Scientist: Which surface of this archaeal TACK-group GTPase does the binder cover?

Colleague: An exposed strand near the N-terminus, with the helices and loops on either side. All structures and binding effects here are computed and would need experiments to confirm them.

Scientist: The target sequence is: MTHEPKALVYLFDSVFSANPMNYVSNMFLSAAIHTRFFLPQIHALSKCDLLPENEVDNIIDWSESTAALENAILERSEDETRRLLSRNLLEALRQLELNLAMIPVSSKTNEGITELGAFIERIFKGGEKITY

The starting minibinder, our first reference, is: HHRERFIIIVVQQVGDTIYEITVVIDPDGTITVNAYDFLTGVLVYSDVVVDPGYGDDDDDVDAYTFDFIDDDGNDVDVLVVVNNDRRRRR

Binder I9 pairs backbones with that strand and touches target L8 and F37, V11 touches target L8, Y10 and I33, and L79 grazes target L116. Are I9S, V11I and L79F likely to hurt?

Colleague: Yes, badly, by prediction. I11 keeps its contacts and F79 gains some, but S9 retains only the backbone pairing. Losing that hydrophobic packing may be the cost.

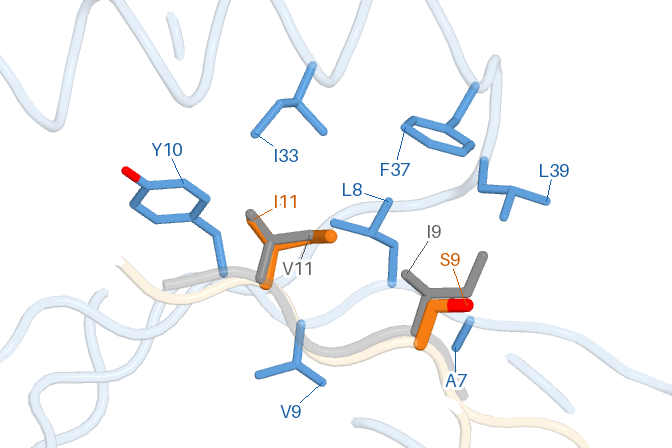
V11I and I9S near target L8, I33 and F37, with old side chains gray, new ones orange and target residues blue. The close-ups each come from a single predicted structure, whose polar contacts are dashed; the text counts only contacts that most of the models share.

Scientist: Binder I8 grazes target V9 and I120, and L79 grazes target L116. How does a design with I8M and L79Q compare?

Colleague: It is predicted to bind far worse. M8 packs against both residues, while Q79 meets target S107 and I113. A polar amide may suit this largely greasy patch poorly.

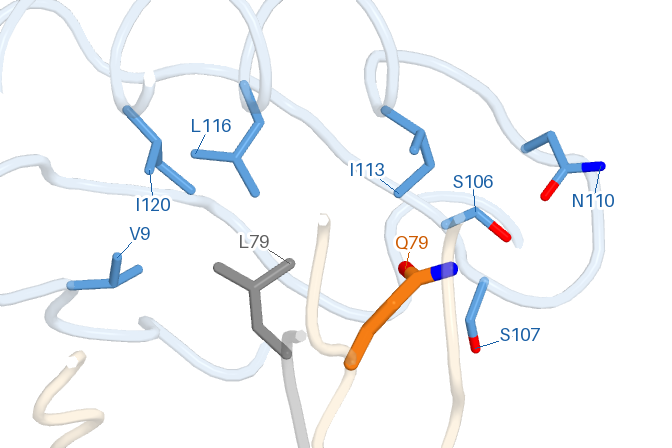
L79Q near target S107, I113 and L116.

Scientist: Binder E20 touches target F37, and V76 has no steady contact. Upgrade or downgrade with E20M and V76E?

Colleague: A predicted downgrade. M20 still touches target F37 and E76 barely reaches target K47. Binder I9 loses F37, which may contribute.

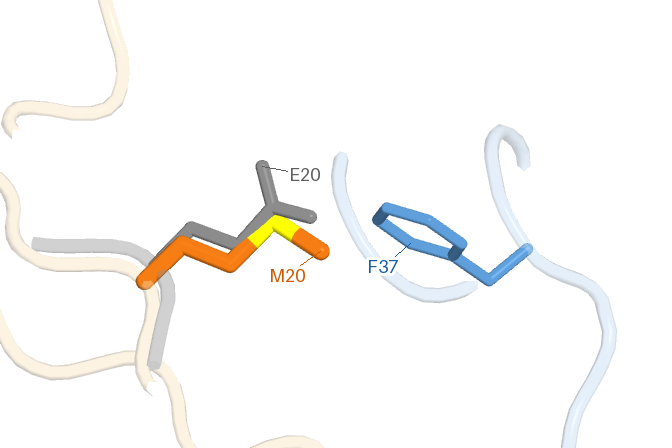
E20M beside target F37.

Scientist: Binder V10 touches target L11, F38 touches target I33 and R36, and D75 has a salt bridge and backbone hydrogen bond to target K47. Do V10I, F38M and D75E make a stronger binder?

Colleague: Yes, stronger in the model, so this becomes the reference. All keep their partners, though E75 trades the salt bridge for packing, and binder E20 gains a bridge to target R36. The fit may be snugger, but no single edit can be credited.

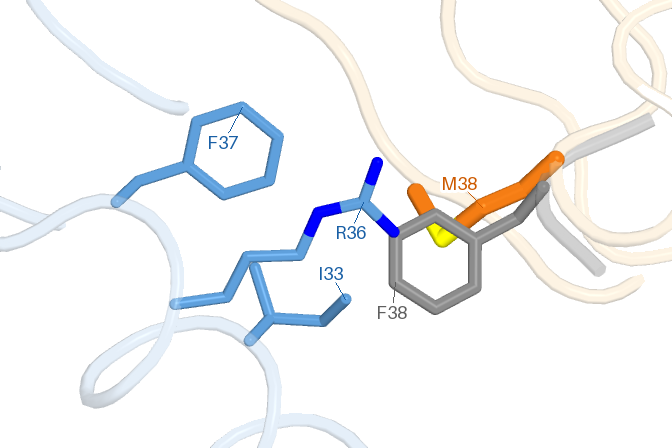
F38M beside target I33, R36 and F37.

Scientist: Binder F6 touches target P5 and F124, E20 meets target R36 and F37, and V81 touches target G117 and I120. Do F6N, E20R and V81E tighten the hold?

Colleague: Seemingly not; the predicted grip stays similar, and ties leave the reference unchanged. N6 keeps target F124, R20 loses the bridge, and E81 packs more widely but nears the like-charged target E121. Gains and losses may cancel.

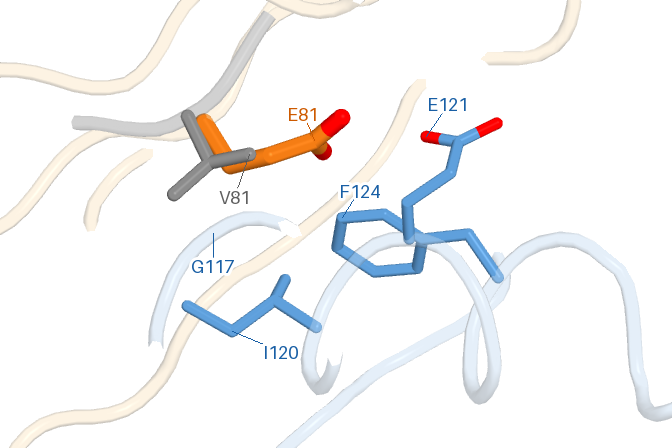
V81E near target I120, E121 and F124.

Scientist: Binder Q12 touches target L11, V61 grazes target E121, and A63 touches target I113. Would Q12I, V61A and A63V harm the interaction?

Colleague: Yes, a large loss is predicted. I12 keeps its partner, but the pose shifts, leaving A61 and V63 without steady contacts and pulling binder T65 and L79 off target S107 and L116. The trigger is unclear.

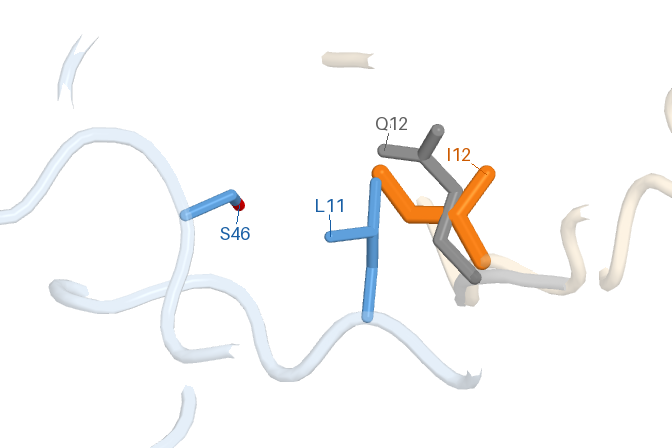
Q12I near target L11 and S46.

Scientist: Binder E4 touches target P5 and sits near target E128, while Q12 rests on target L11. Where do E4N and Q12W leave us?

Colleague: Far below the reference in predicted binding. N4 keeps its packing and W12 also reaches target K47, but the pose shifts again. Both shifted designs replace Q12, suggesting that branched or bulky hydrophobic groups fit poorly there.

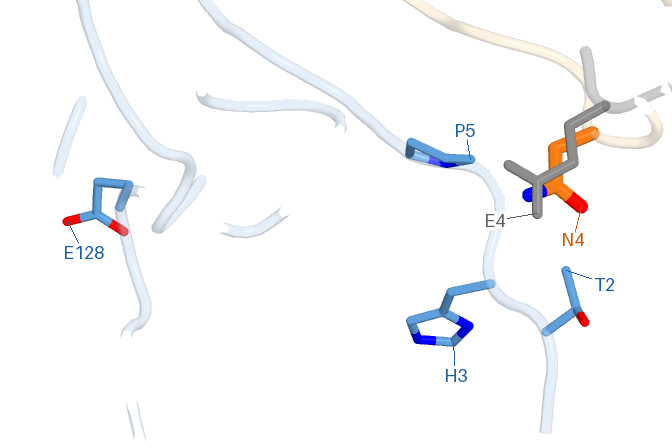
E4N near target P5 and E128.

Scientist: Binder I18 touches target L29, and D85 lies near the like-charged target E121. Are I18V and D85T a step up or down?

Colleague: A sideways move, as modelled. V18 keeps its contact and T85 has no steady one, so that repulsion probably costs little.

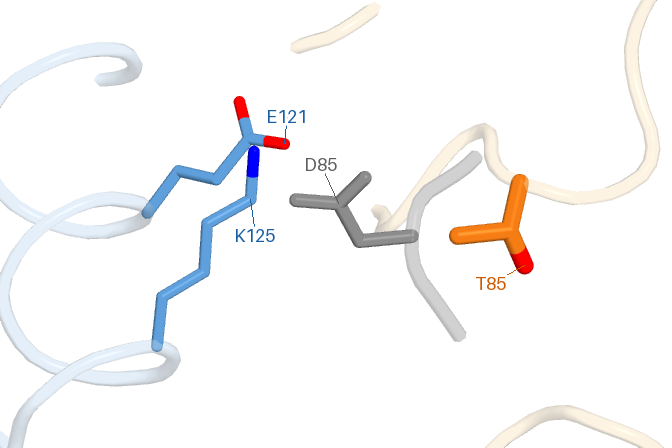
D85T near target E121 and K125.

Scientist: Binder Q13 grazes several residues, including target F16 and L29, and N83 touches target E121. Is binding stronger with Q13L and N83P?

Colleague: Yes, it is predicted to be stronger, and both edits join the reference. L13 packs against target F16 and L29, and P83 against target F124. Each puts a nonpolar side chain on a hydrophobic surface, so either could be responsible.

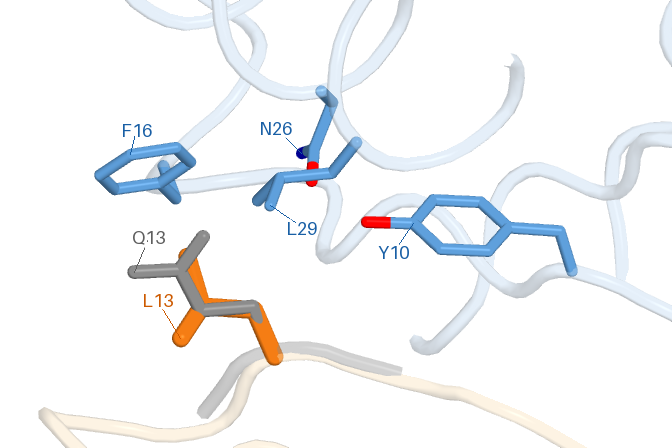
Q13L near target F16, N26 and L29.

Scientist: Binder E4 touches target P5, and R89 has no steady partner. Do E4R and R89H grip more tightly?

Colleague: Apparently not; the computed grip is similar. R4 only brushes target H3 and P5, and H89 stays free. Both positions seem peripheral.

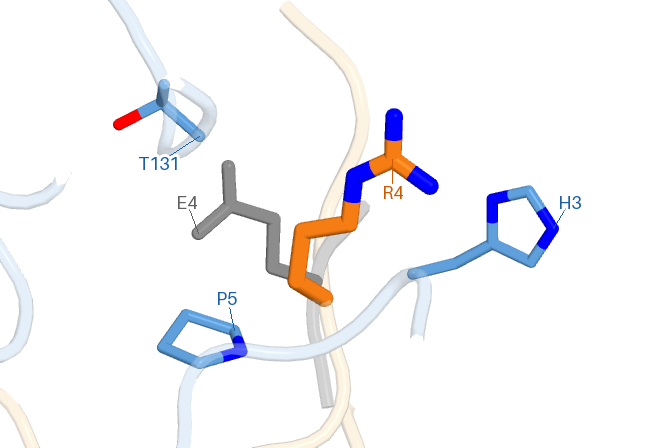
E4R near target H3 and P5.

Scientist: Neither binder D85 nor R89 now has a steady contact. Are D85G and R89H likely to hurt?

Colleague: No, predicted binding stays about the same. Neither replacement engages the target, so this tail probably contributes little.

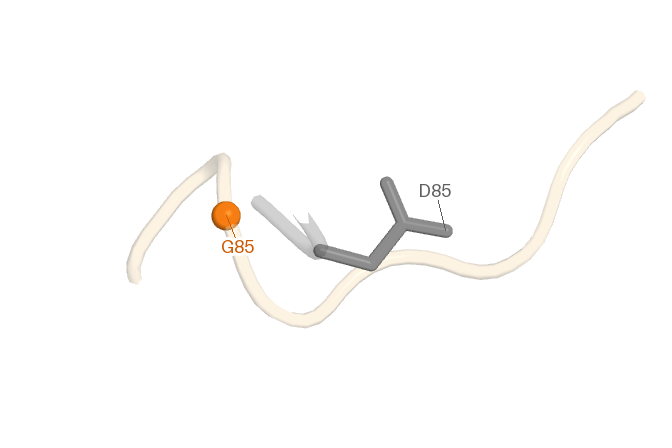
D85G, with no target residue close enough to draw.

Scientist: Binder L79 now packs against target I113 and L116, while R90 is free. How do L79F and R90N compare with the reference?

Colleague: They are expected to bind comparably. F79 adds target L11 and V105, and N90 stays free. The patch seems to accept a ring without rewarding it, which makes L79F a less likely culprit in the first design.

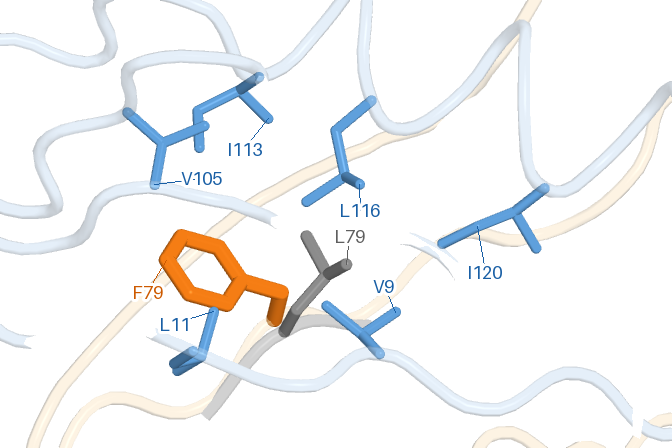
L79F near target L11, V105, I113 and L116.

Scientist: Binder E75 has a backbone hydrogen bond to target K47 and now a salt bridge to target K108. Is E75M an upgrade or a downgrade, combined with L79F over target I113 and L116?

Colleague: Neither, by prediction. F79 packs as before, and M75 keeps the backbone bond while lying against both lysines. That packing may compensate for the lost bridge.

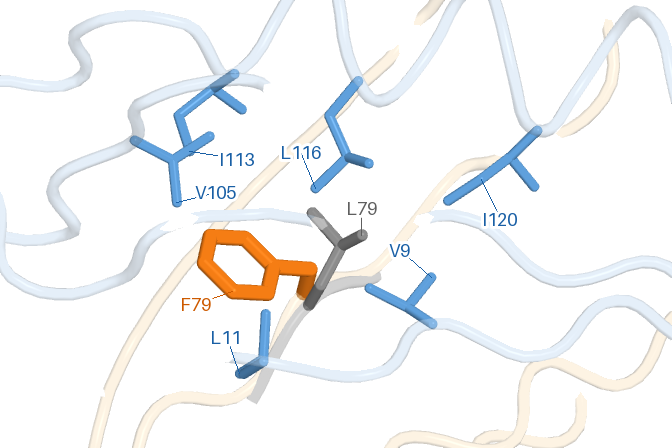
L79F near target V9, L11, I113 and L116.

Scientist: Binder I8 packs against target I120 and F124, I18 grazes target L29, and R89 is free. Do I8V, I18V and R89L strengthen binding?

Colleague: No, it should bind about as well. The shorter V8 loses I120 but keeps F124, which apparently suffices. The other positions stay marginal.

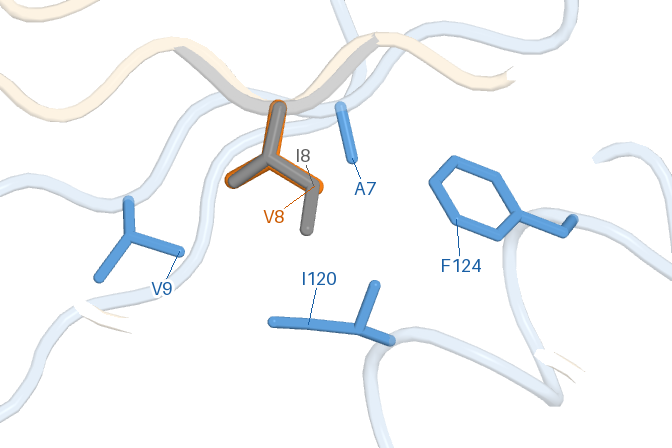
I8V near target I120 and F124.

Scientist: Binder E4 and F6 both touch target P5, F6 also meets target F124, and R89 is free. Is the hold tighter with E4R, F6Y and R89H?

Colleague: Seemingly not; the modelled grip is similar. R4 bridges to target E128 and hydrogen-bonds to the backbone of target H3, Y6 keeps its packing, and H89 stays free. Polar bonds at this edge may gain little over bonds with water.

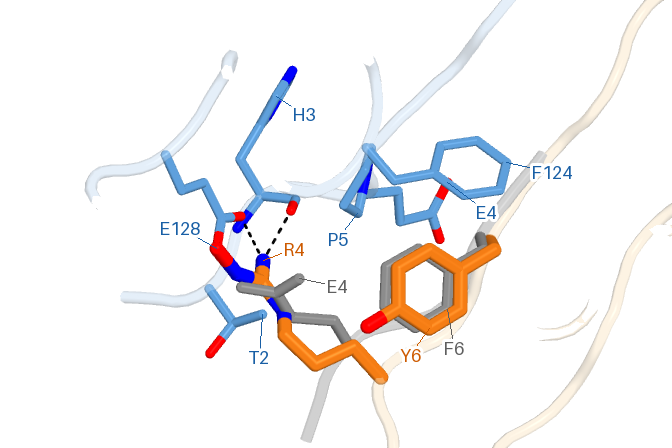
E4R and F6Y near target H3, P5, F124 and E128.

Scientist: Binder M38 touches target I33, and L79 covers target I113 and L116. Would M38G and L79E do harm?

Colleague: Yes, weaker binding is predicted. G38 only grazes target R36, and E79 leaves the hydrophobic patch to hydrogen-bond with target S107. Binder T65 loses its packing and E75 its bond to target K47. The new bonds probably cannot repay those losses.

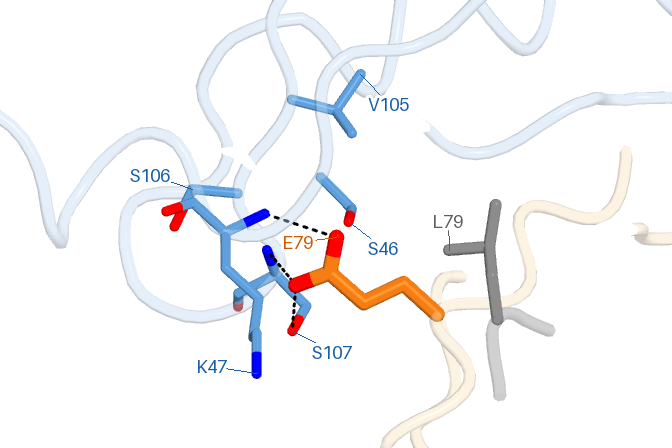
L79E near target K47 and S107, with the old binder laid onto the new pose.

Scientist: Binder I9 pairs with the backbone of target A7 and V9, D67 grazes target S107, and D77 hydrogen-bonds to it. How do I9P, D67E and D77L fare?

Colleague: Far worse in the prediction, with no reliable placement on the target. Proline lacks the amide hydrogen needed for strand pairing, a plausible cause, though the other edits may contribute.

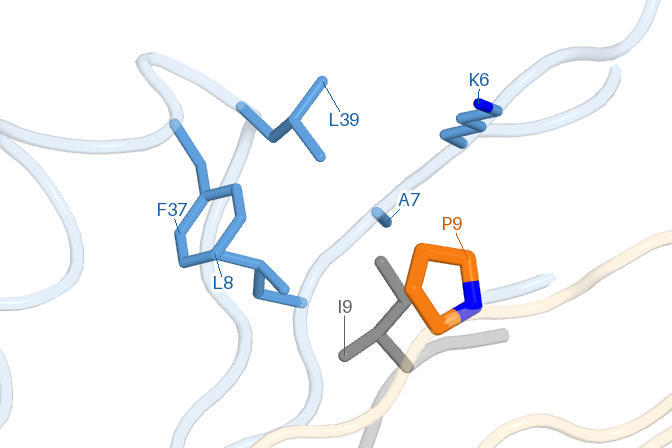
I9P near target A7, L8 and F37.

Scientist: Which design is best overall?

Colleague: The one carrying V10I, Q13L, F38M, D75E and N83P, predicted to bind better than the start: HHRERFIIIIVQLVGDTIYEITVVIDPDGTITVNAYDMLTGVLVYSDVVVDPGYGDDDDDVDAYTFDFIDDDGNEVDVLVVVPNDRRRRR

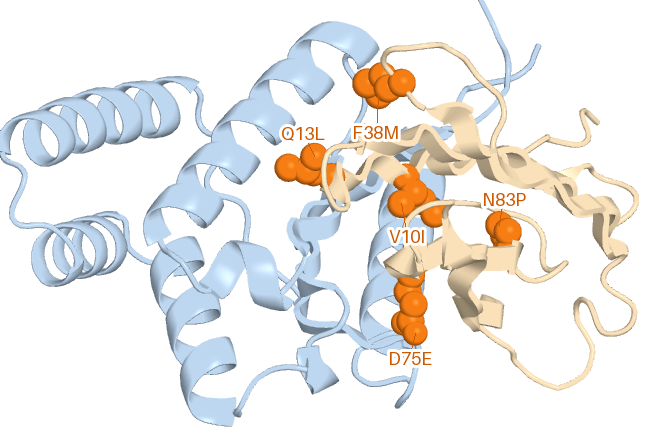
The final complex, with the target pale blue, the binder pale orange and changed side chains as orange spheres.

Scientist: What does this target want from a binder?

Colleague: The predictions favor a strand whose positions 7, 9 and 11 pair backbones with target P5, A7, V9 and L11, with branched hydrophobic side chains at 9 and 11 covering target L8, I33 and F37. Around it, they favor nonpolar packing: leucine at 13 against target F16 and L29, methionine at 38 against target I33, leucine or phenylalanine at 79 against target I113 and L116, and a small aliphatic residue at 8 and proline at 83 against target F124.

Glutamine at 12 is worth keeping, while the salt bridges from 20 and 75 and the tail residues look negotiable. The predictions argue against serine or proline at 9, polar residues at 79 and glycine at 38, though each appears only alongside other edits.